User: The target is a DUF4440 domain-containing protein from Alphaproteobacteria, possibly just one domain of it: MGFQDDLTAAATEELDRAMSLGWAQLSKHTPWGDTFEGFTPEGREVCFERAYMWEGGSGGDIRVEVSVYEPRAFEDGVRLTRMITKDGSDG

The starting minibinder is: PVQEIEIEDEDGNVLLELRFEGGVFDYERKGPDGLYVTPVSFRPAEDDPNVIEIEAEVRNRDDDVVKEIEADLELDDDGNVVDVDAEVERVPQ

In silico complex, binder last:
């Protein structure tokens, strides 16, 4: 698995976890973000940044973003974004 | 209406730009060459949901934290920022 694919897999896993909570749970914490350390599927040590942000207005759609990068290499990391809507459709 | 708030260090360098439009919050990392800004966390204040607490770090190329940013943004009922309290502190090396 290549470097970019490995980081993308880690970010996808965290993104899927957030999406599984659903709009109601995410809305209770939005806007919200944190940063933490972890490992990719290939065992690389990385930093994760997670964020839930309102898109188009408070109480509306929520933009979920996950960034994964190695320390000192923020600019070489990956950033995935996904939308969750109040009515359950995603973007 | 778009509101932009720039958080600067004592030398006037913009470190973090915050954007608000109708309750939508976003941010953009800034910083002089050789430094980068990493948001540590942001969340509504525990005792006041109209206040967003923001913490961020400024790091050098060796990944050392050289400055810390703390900001509180007070919103009105329409989601507009009506007050900003921000501090940028140098971390001794």
């Amino acid at each position: 698995m290549g470097f970019q694919d490995d980081l993308t897999a880690a970010a996808t896993e965290e993104l899927d976890r957030a999406m599984s909570l659903g709009w109601a749970q995410l809305s209770k914490h939005t806007p919200w973000g944190d940063t933490f350390e972890g490992f990719t599927p290939e065992g690389r040590e990385v930093c994760f940044e997670r964020a839930y942000m309102w898109e188009g207005g408070s109480g509306g759609d929520i933009r979920v973003e996950v960034s994964v990068y190695e320390p000192r290499a923020f600019e070489d990391g990956v950033r995935l974004t996904r939308m969750i809507t109040k009515d359950g459709s995603d973007g | 209406p778009v509101q932009e708030i720039e958080i600067e260090d004592e030398d006037g360098n913009v470190l973090l730009e915050l954007r608000f439009e109708g309750g939508v919050f976003d941010y953009e990392r800034k910083g002089p060459d050789g430094l980068y800004v990493t948001p540590v966390s942001f969340r509504p204040a525990e005792d006041d949901p109209n206040v967003i607490e923001i913490e961020a770090e400024v790091r050098n190329r060796d990944d050392d934290v050289v400055k810390e940013i703390e900001a509180d943004l007070e919103l009105d009922d329409d989601g507009n920022v009506v007050d900003v309290d921000a501090e940028v502190e140098r971390v001794p090396q």

Where do they meet?

Advisor: The site is a set of target strands and their neighbouring loops. It offers nonpolar surface at Pro31, Trp32, Met53, Trp54 and Phe74, and charges at Glu49, Arg63, Arg72 and Glu75. All structures and binding effects here are calculated, not measured. Changes always refer to the binder, and each variant is compared with the reference, the best design so far.

User: What does p.Gly22Ser/p.Ser41Tyr do? Gly22 grazes target Gly57 and Ser58, and Ser41 grazes target Gly33 and Asp34.

Advisor: The predicted effect is negative, and the variant cannot be placed reliably. Tyrosine may be too bulky, or the loop may need glycine's flexibility; the two changes cannot be separated.

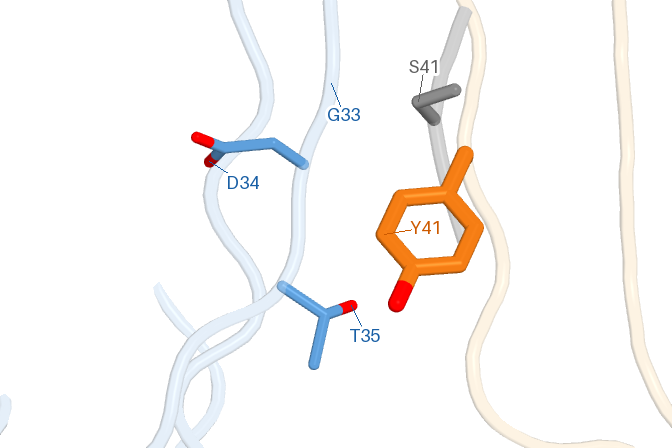
p.Ser41Tyr near target Gly33, Asp34 and Thr35, with the old side chain gray, the new one orange and target residues blue. These views use one predicted model apiece and draw its polar contacts as dashes; a bond that most other predictions lack is treated as absent in the text.

User: And p.Pro39Gly? This loop proline lies lightly against target Thr35 and Glu49.

Advisor: The predicted effect is neutral, so the reference stays. Gly39 only brushes Thr35. Binder Val40 gains a backbone hydrogen bond to Thr35 while binder Val24 loses its packing on target Trp54, perhaps an even trade.

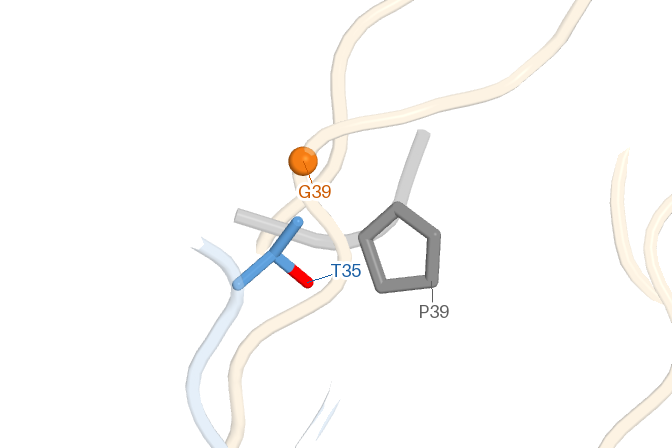
p.Pro39Gly near target Thr35, with the old binder overlaid on the new pose.

User: Next is p.Phe42Gly/p.Ile52Ser. Phe42 rests against target Pro31, Trp32, Gly33, Ala51 and Met53, with a backbone hydrogen bond to Gly33. Ile52 also meets Pro31.

Advisor: Here the predicted effect is strongly negative, with no dependable pose. Both changes strip nonpolar bulk from one patch, a likely cause, though their shares are unknown.

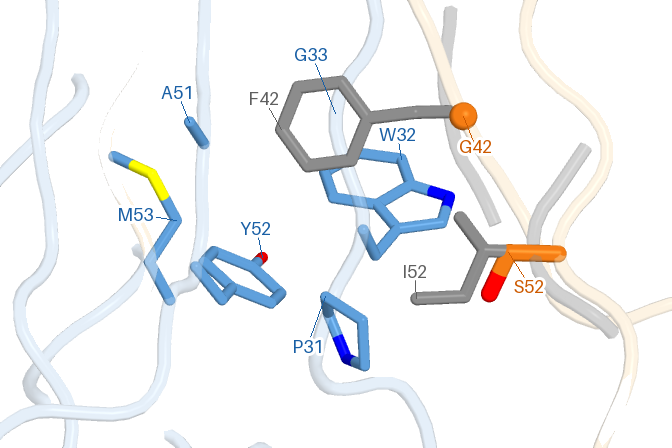
p.Phe42Gly/p.Ile52Ser overlaid on the earlier pose, near target Pro31, Trp32 and Met53.

User: What about p.Pro39Gly/p.Asp63Gly? Pro39 grazes target Thr35 and Glu49, and Asp63 leans on target Arg72.

Advisor: The predicted effect is positive, and both changes enter the reference. Gly39 now makes backbone hydrogen bonds to target Glu49 and Tyr69, while Gly63 skims target Pro71 and Arg72. Binder Val24 loses packing on target Glu55, and binder Ile52 on target Pro31. Since p.Pro39Gly alone is neutral, the gain seems to need Gly63, alone or in combination; looser loops may let the backbone settle closer.

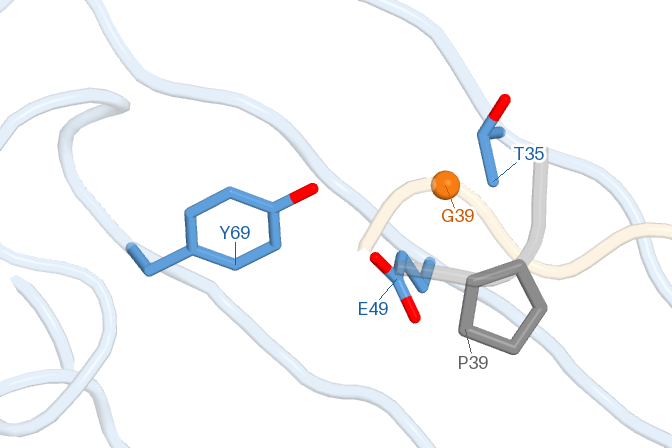
p.Pro39Gly near target Thr35, Glu49 and Tyr69, with the old binder overlaid on the new pose.

User: How does p.Phe25Val fare? Phe25 only brushes target Pro31 and Met53.

Advisor: It has a large negative predicted effect. Val25 makes faint contact with target Met53, Trp54 and Arg63. Such light contacts hardly explain the drop; the ring may support the binder's own packing.

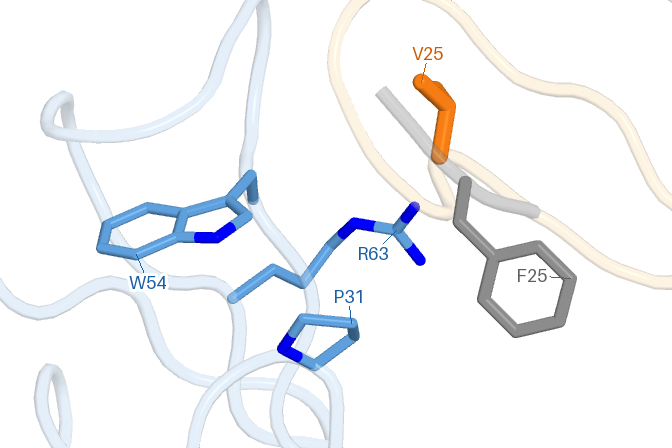
p.Phe25Val near target Pro31, Trp54 and Arg63.

User: And p.Tyr36Phe? Tyr36 sits against target Phe74 and Glu75 and hydrogen-bonds to the latter.

Advisor: The predicted effect is positive, so Phe36 is carried forward. It keeps both packing contacts without the hydrogen bond. The ring appears sufficient, though the contacts do not explain the gain.

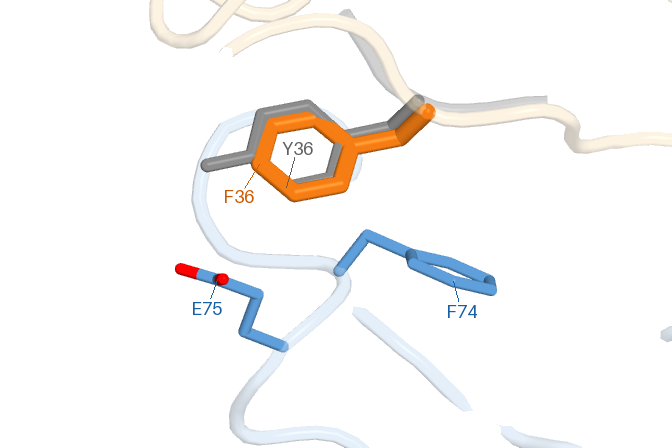
p.Tyr36Phe beside target Phe74 and Glu75.

User: Consider p.Arg61Trp. This loop arginine has only slight contact with target Arg72 and Glu75.

Advisor: The predicted effect comes out negative. Trp61 does pack against Glu75, but a neutral ring probably suits that carboxylate less than a positive charge does.

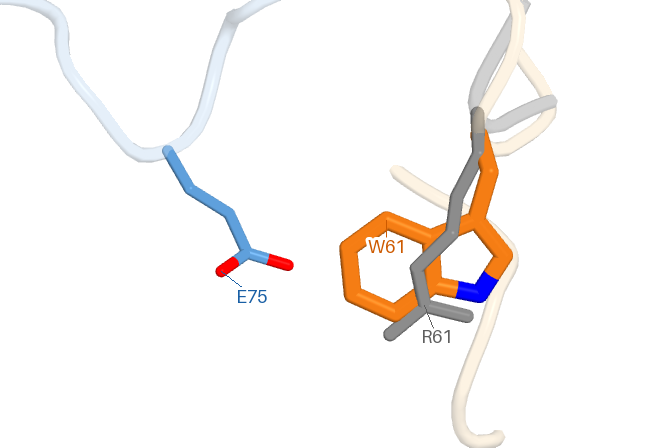
p.Arg61Trp beside target Glu75.

User: What of p.Tyr27His, where the tyrosine lies against target Met53?

Advisor: Its predicted effect is negative. His27 scarcely reaches Met53, suggesting that a smaller, more polar ring covers the methionine less well.

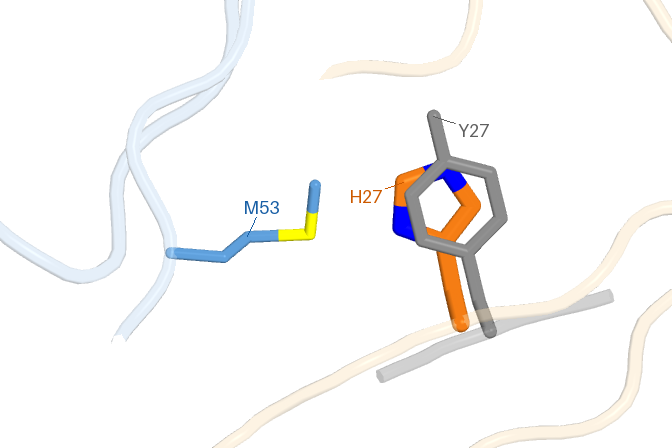
p.Tyr27His beside target Met53.

User: And p.Tyr27Phe/p.Phe42Asp? Tyr27 contacts target Met53, and Phe42 covers the target patch around Pro31, Trp32 and Met53.

Advisor: The predicted effect is sharply negative, and no trustworthy pose emerges. Burying a charge in a nonpolar patch is costly, so Asp42 is the likelier cause, but neither change is isolated.

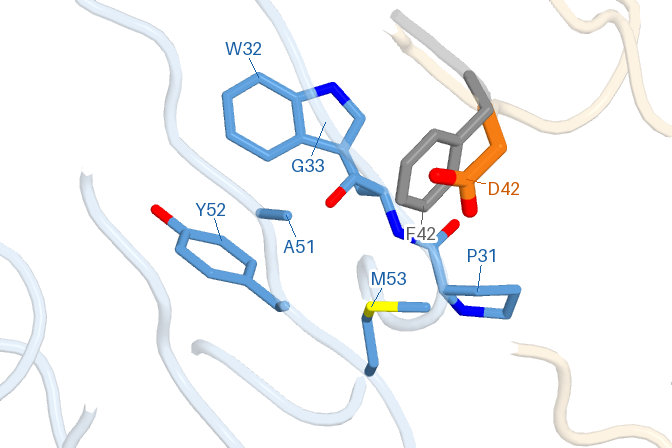
p.Phe42Asp overlaid on the earlier pose, near target Pro31, Trp32 and Met53.

User: What happens with p.Ile52Phe? In the reference, Ile52 just grazes target Pro31.

Advisor: The predicted effect is strongly positive, making this the reference. Phe52 packs against Pro31, as does binder Phe20. Binder Val24 gains contact with target Ser58, and binder Ser41 a hydrogen bond to target Thr35. Aromatic rings stack well on proline, and the larger side chain probably fills a gap.

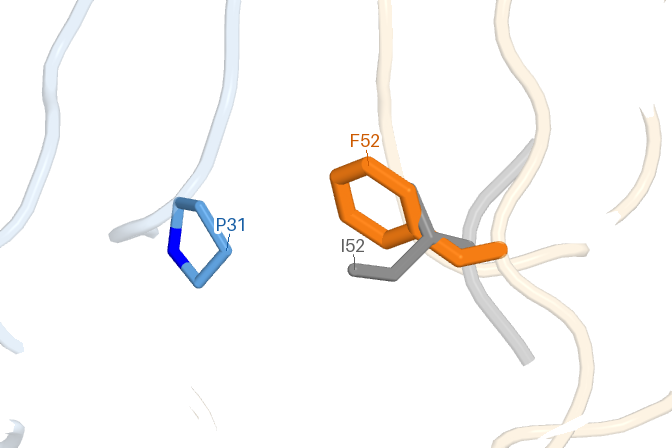
p.Ile52Phe beside target Pro31.

User: And the reversal, p.Phe36Tyr? Phe36 rests on target Phe74 and Glu75.

Advisor: The predicted effect is neutral, and Phe36 stays. Tyrosine keeps the packing and restores the hydrogen bond to Glu75. Either ring seems acceptable now, so phenylalanine's earlier advantage is uncertain or depends on context.

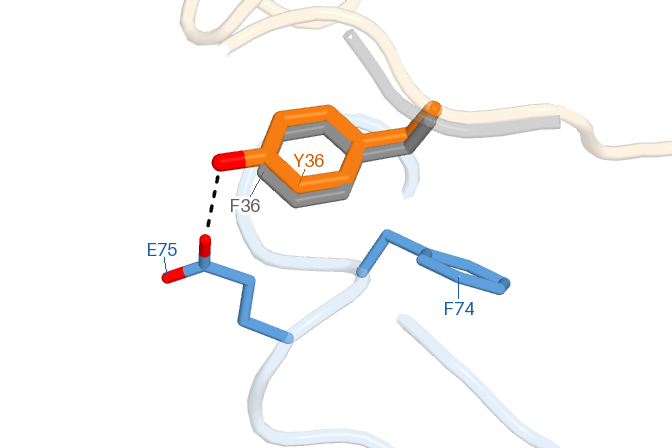
p.Phe36Tyr beside target Phe74 and Glu75.

User: Take p.Asp26Ile/p.Val40Glu. Asp26 forms a salt bridge with target Arg63, and Val40's backbone hydrogen-bonds to target Thr35.

Advisor: Together they have a large negative predicted effect. Ile26 finds no stable partner, while Glu40 keeps the backbone bond but brings its charge near target Glu49. Binder Phe20, Val24 and Arg29 each lose a packing contact too. The lost salt bridge, the repulsion or both could be responsible.

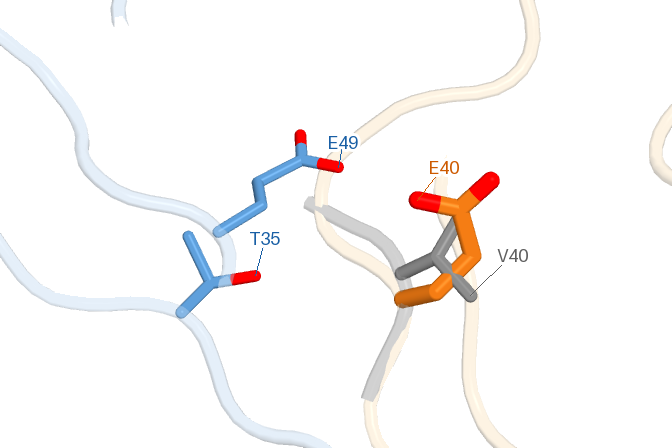
p.Val40Glu near target Thr35 and Glu49.

User: What about p.Arg59Glu/p.Arg61Lys? Arg59 brushes target Cys47 and Pro71, and Arg61 now has a salt bridge to target Glu75.

Advisor: The predicted effect is heavily negative. Both new residues merely graze target Arg72, and the salt bridge is gone. Binder Phe36 shifts from Glu75 to Arg72, and binder Val24 and Tyr27 lose contacts. Lysine's shorter reach or the reversed charge at 59 may unsettle the fit.

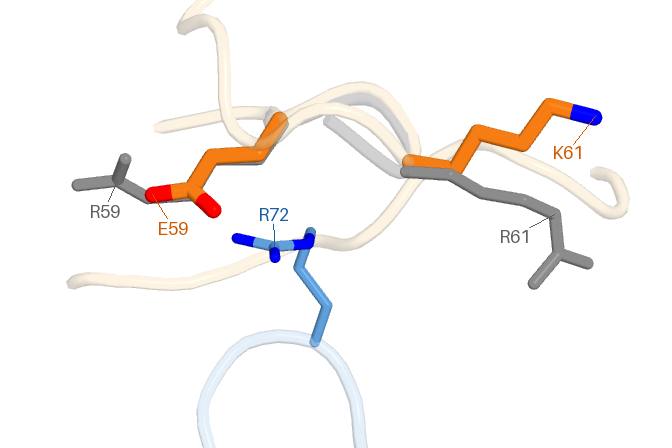
p.Arg59Glu/p.Arg61Lys near target Arg72, with the old binder overlaid on the new pose.

User: And p.Arg59His alone, replacing that light contact with target Cys47 and Pro71?

Advisor: The predicted effect is negative. His59 brushes only Pro71, and binder Ser41 loses a hydrogen bond to target Thr35. Arginine may help indirectly, by positioning nearby parts of the binder.

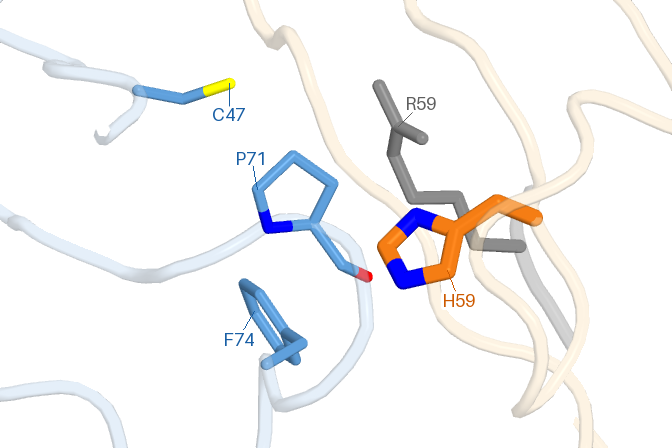
p.Arg59His near target Cys47, Pro71 and Phe74.

User: How about p.Phe42Ile? The ring spans target Pro31, Trp32, Gly33, Ala51 and Met53.

Advisor: The predicted effect is strongly negative, leaving no reliable placement. This single change shows that being nonpolar is not enough. The patch apparently needs a broad, flat ring, consistent with the glycine and aspartate variants.

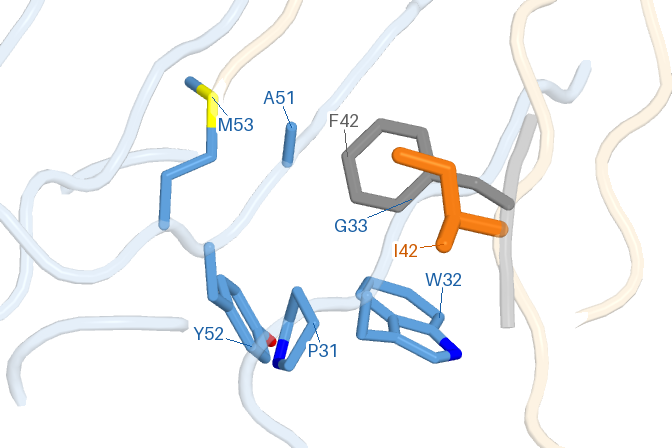
p.Phe42Ile near target Pro31, Trp32 and Met53.

User: And p.Thr38Ile/p.Ser41Pro? Thr38 nestles against target Tyr69 and Phe74, while Ser41 hydrogen-bonds to target Thr35, including its backbone.

Advisor: A large negative effect is predicted, without a credible pose. Proline lacks both a hydroxyl and a backbone NH and can distort a strand, while isoleucine may crowd the target's rings. Either could account for it.

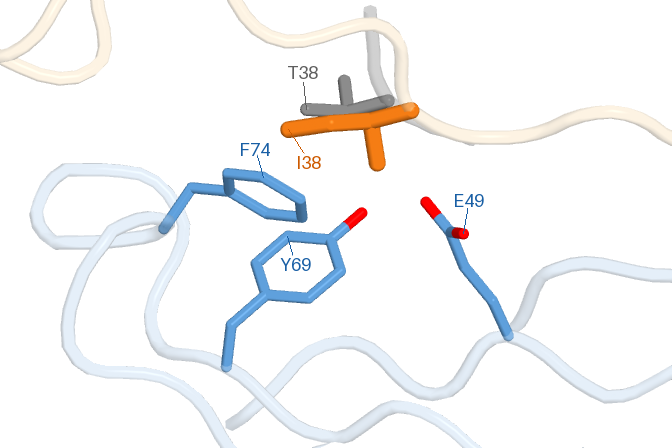
p.Thr38Ile near target Glu49, Tyr69 and Phe74.

User: What does p.Arg59Tyr do, given arginine's faint contact with target Cys47 and Pro71?

Advisor: Its predicted effect is strongly negative. Tyr59 packs on target Phe74, but binder Arg29 loses that contact and binder Ser41 loses its hydrogen bonds to target Thr35. As with histidine, replacing arginine seems to disturb other contacts.

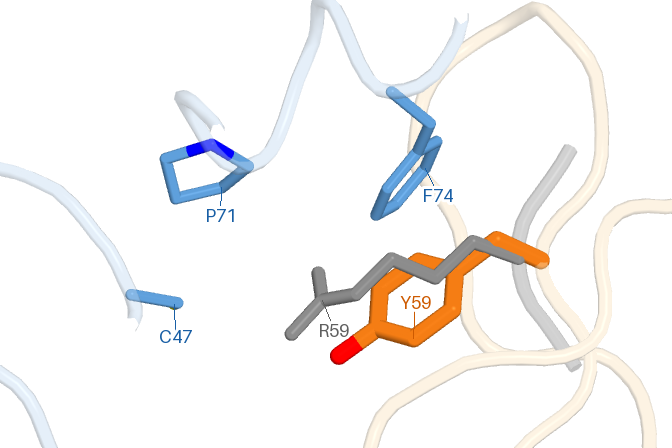
p.Arg59Tyr near target Cys47, Pro71 and Phe74.

User: And p.Arg29His? Arg29 forms a salt bridge with target Glu49 and lies against target Phe74, though close to the like charge of target Arg79.

Advisor: The predicted effect is negative, and large. His29 holds no lasting contact, and binder Thr38 leaves target Tyr69. A new salt bridge from binder Asp64 to target Arg72 does not compensate. Histidine is probably too short and too weakly charged to pair with Glu49.

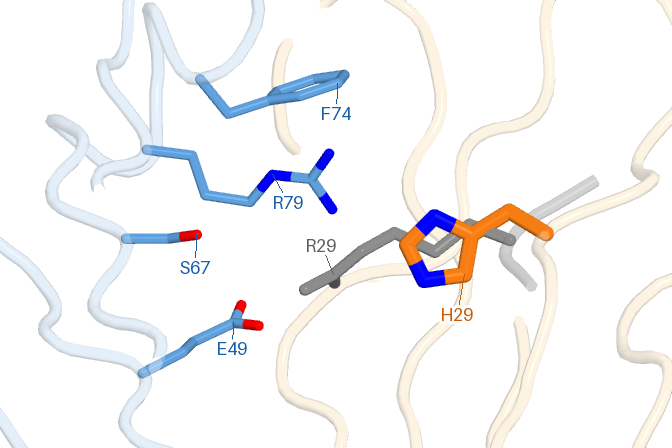
p.Arg29His near target Glu49, Ser67, Phe74 and Arg79.

User: What about p.Gly23Arg? This loop glycine skims target Pro31, Trp54 and Ser58.

Advisor: The predicted effect is neutral, and the reference is kept. Arg23 skims the same residues and may point mostly toward solvent. Binder Phe20 loses packing on Pro31 and binder Val24 on Ser58, so those contacts appear dispensable.

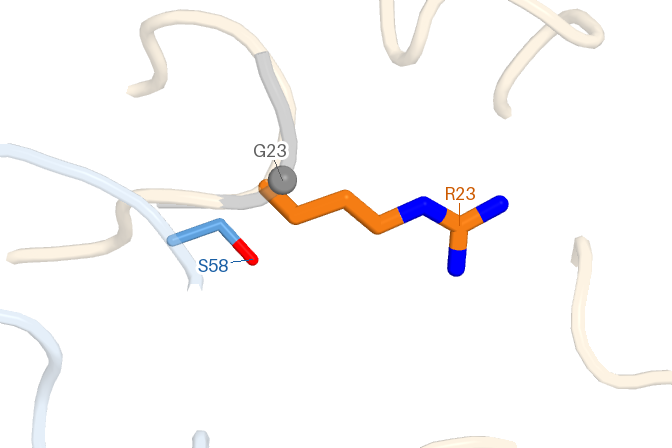
p.Gly23Arg near target Ser58.

User: Which design is best overall?

Advisor: The one carrying p.Tyr36Phe/p.Pro39Gly/p.Ile52Phe/p.Asp63Gly. Its predicted effect relative to the start is strongly positive, and its interface is modelled with confidence: PVQEIEIEDEDGNVLLELRFEGGVFDYERKGPDGLFVTGVSFRPAEDDPNVFEIEAEVRNRDGDVVKEIEADLELDDDGNVVDVDAEVERVPQ

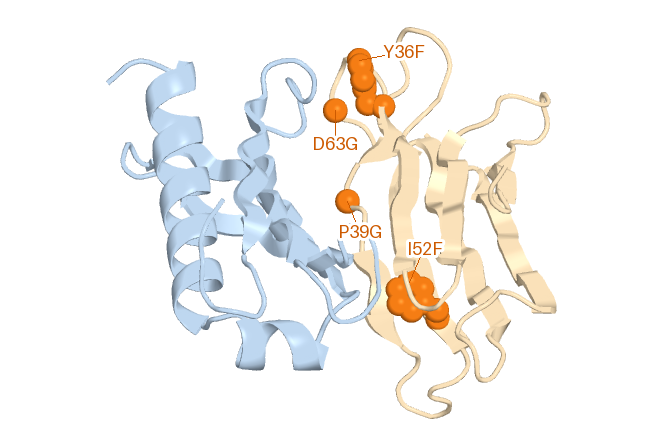
The whole final complex, with the target pale blue, the binder pale orange and side chains differing from the start as orange spheres.

User: So what does this target want from a binder?

Advisor: The predictions favor aromatic cover around target Pro31 and Met53, from binder Phe42, Phe52, Phe25 and Tyr27. Binder position 36 takes phenylalanine or tyrosine against target Phe74.

They also favor binder Arg29 facing target Glu49 and binder Arg61 facing target Glu75, with binder Arg59 retained despite its light contacts. Binder Asp26 opposite target Arg63 looks useful, though it is never changed alone. Glycines at binder positions 39 and 63 are favored as a pair, and binder residues 39 to 41 supply hydrogen bonds to target Thr35, Glu49 and Tyr69.

The predictions argue against shrinking the rings at binder positions 25, 27 and 42, or replacing those arginines. Less certainly, since the evidence comes from paired changes, they disfavor an acid at binder position 40 or 42 and tyrosine or proline at 41.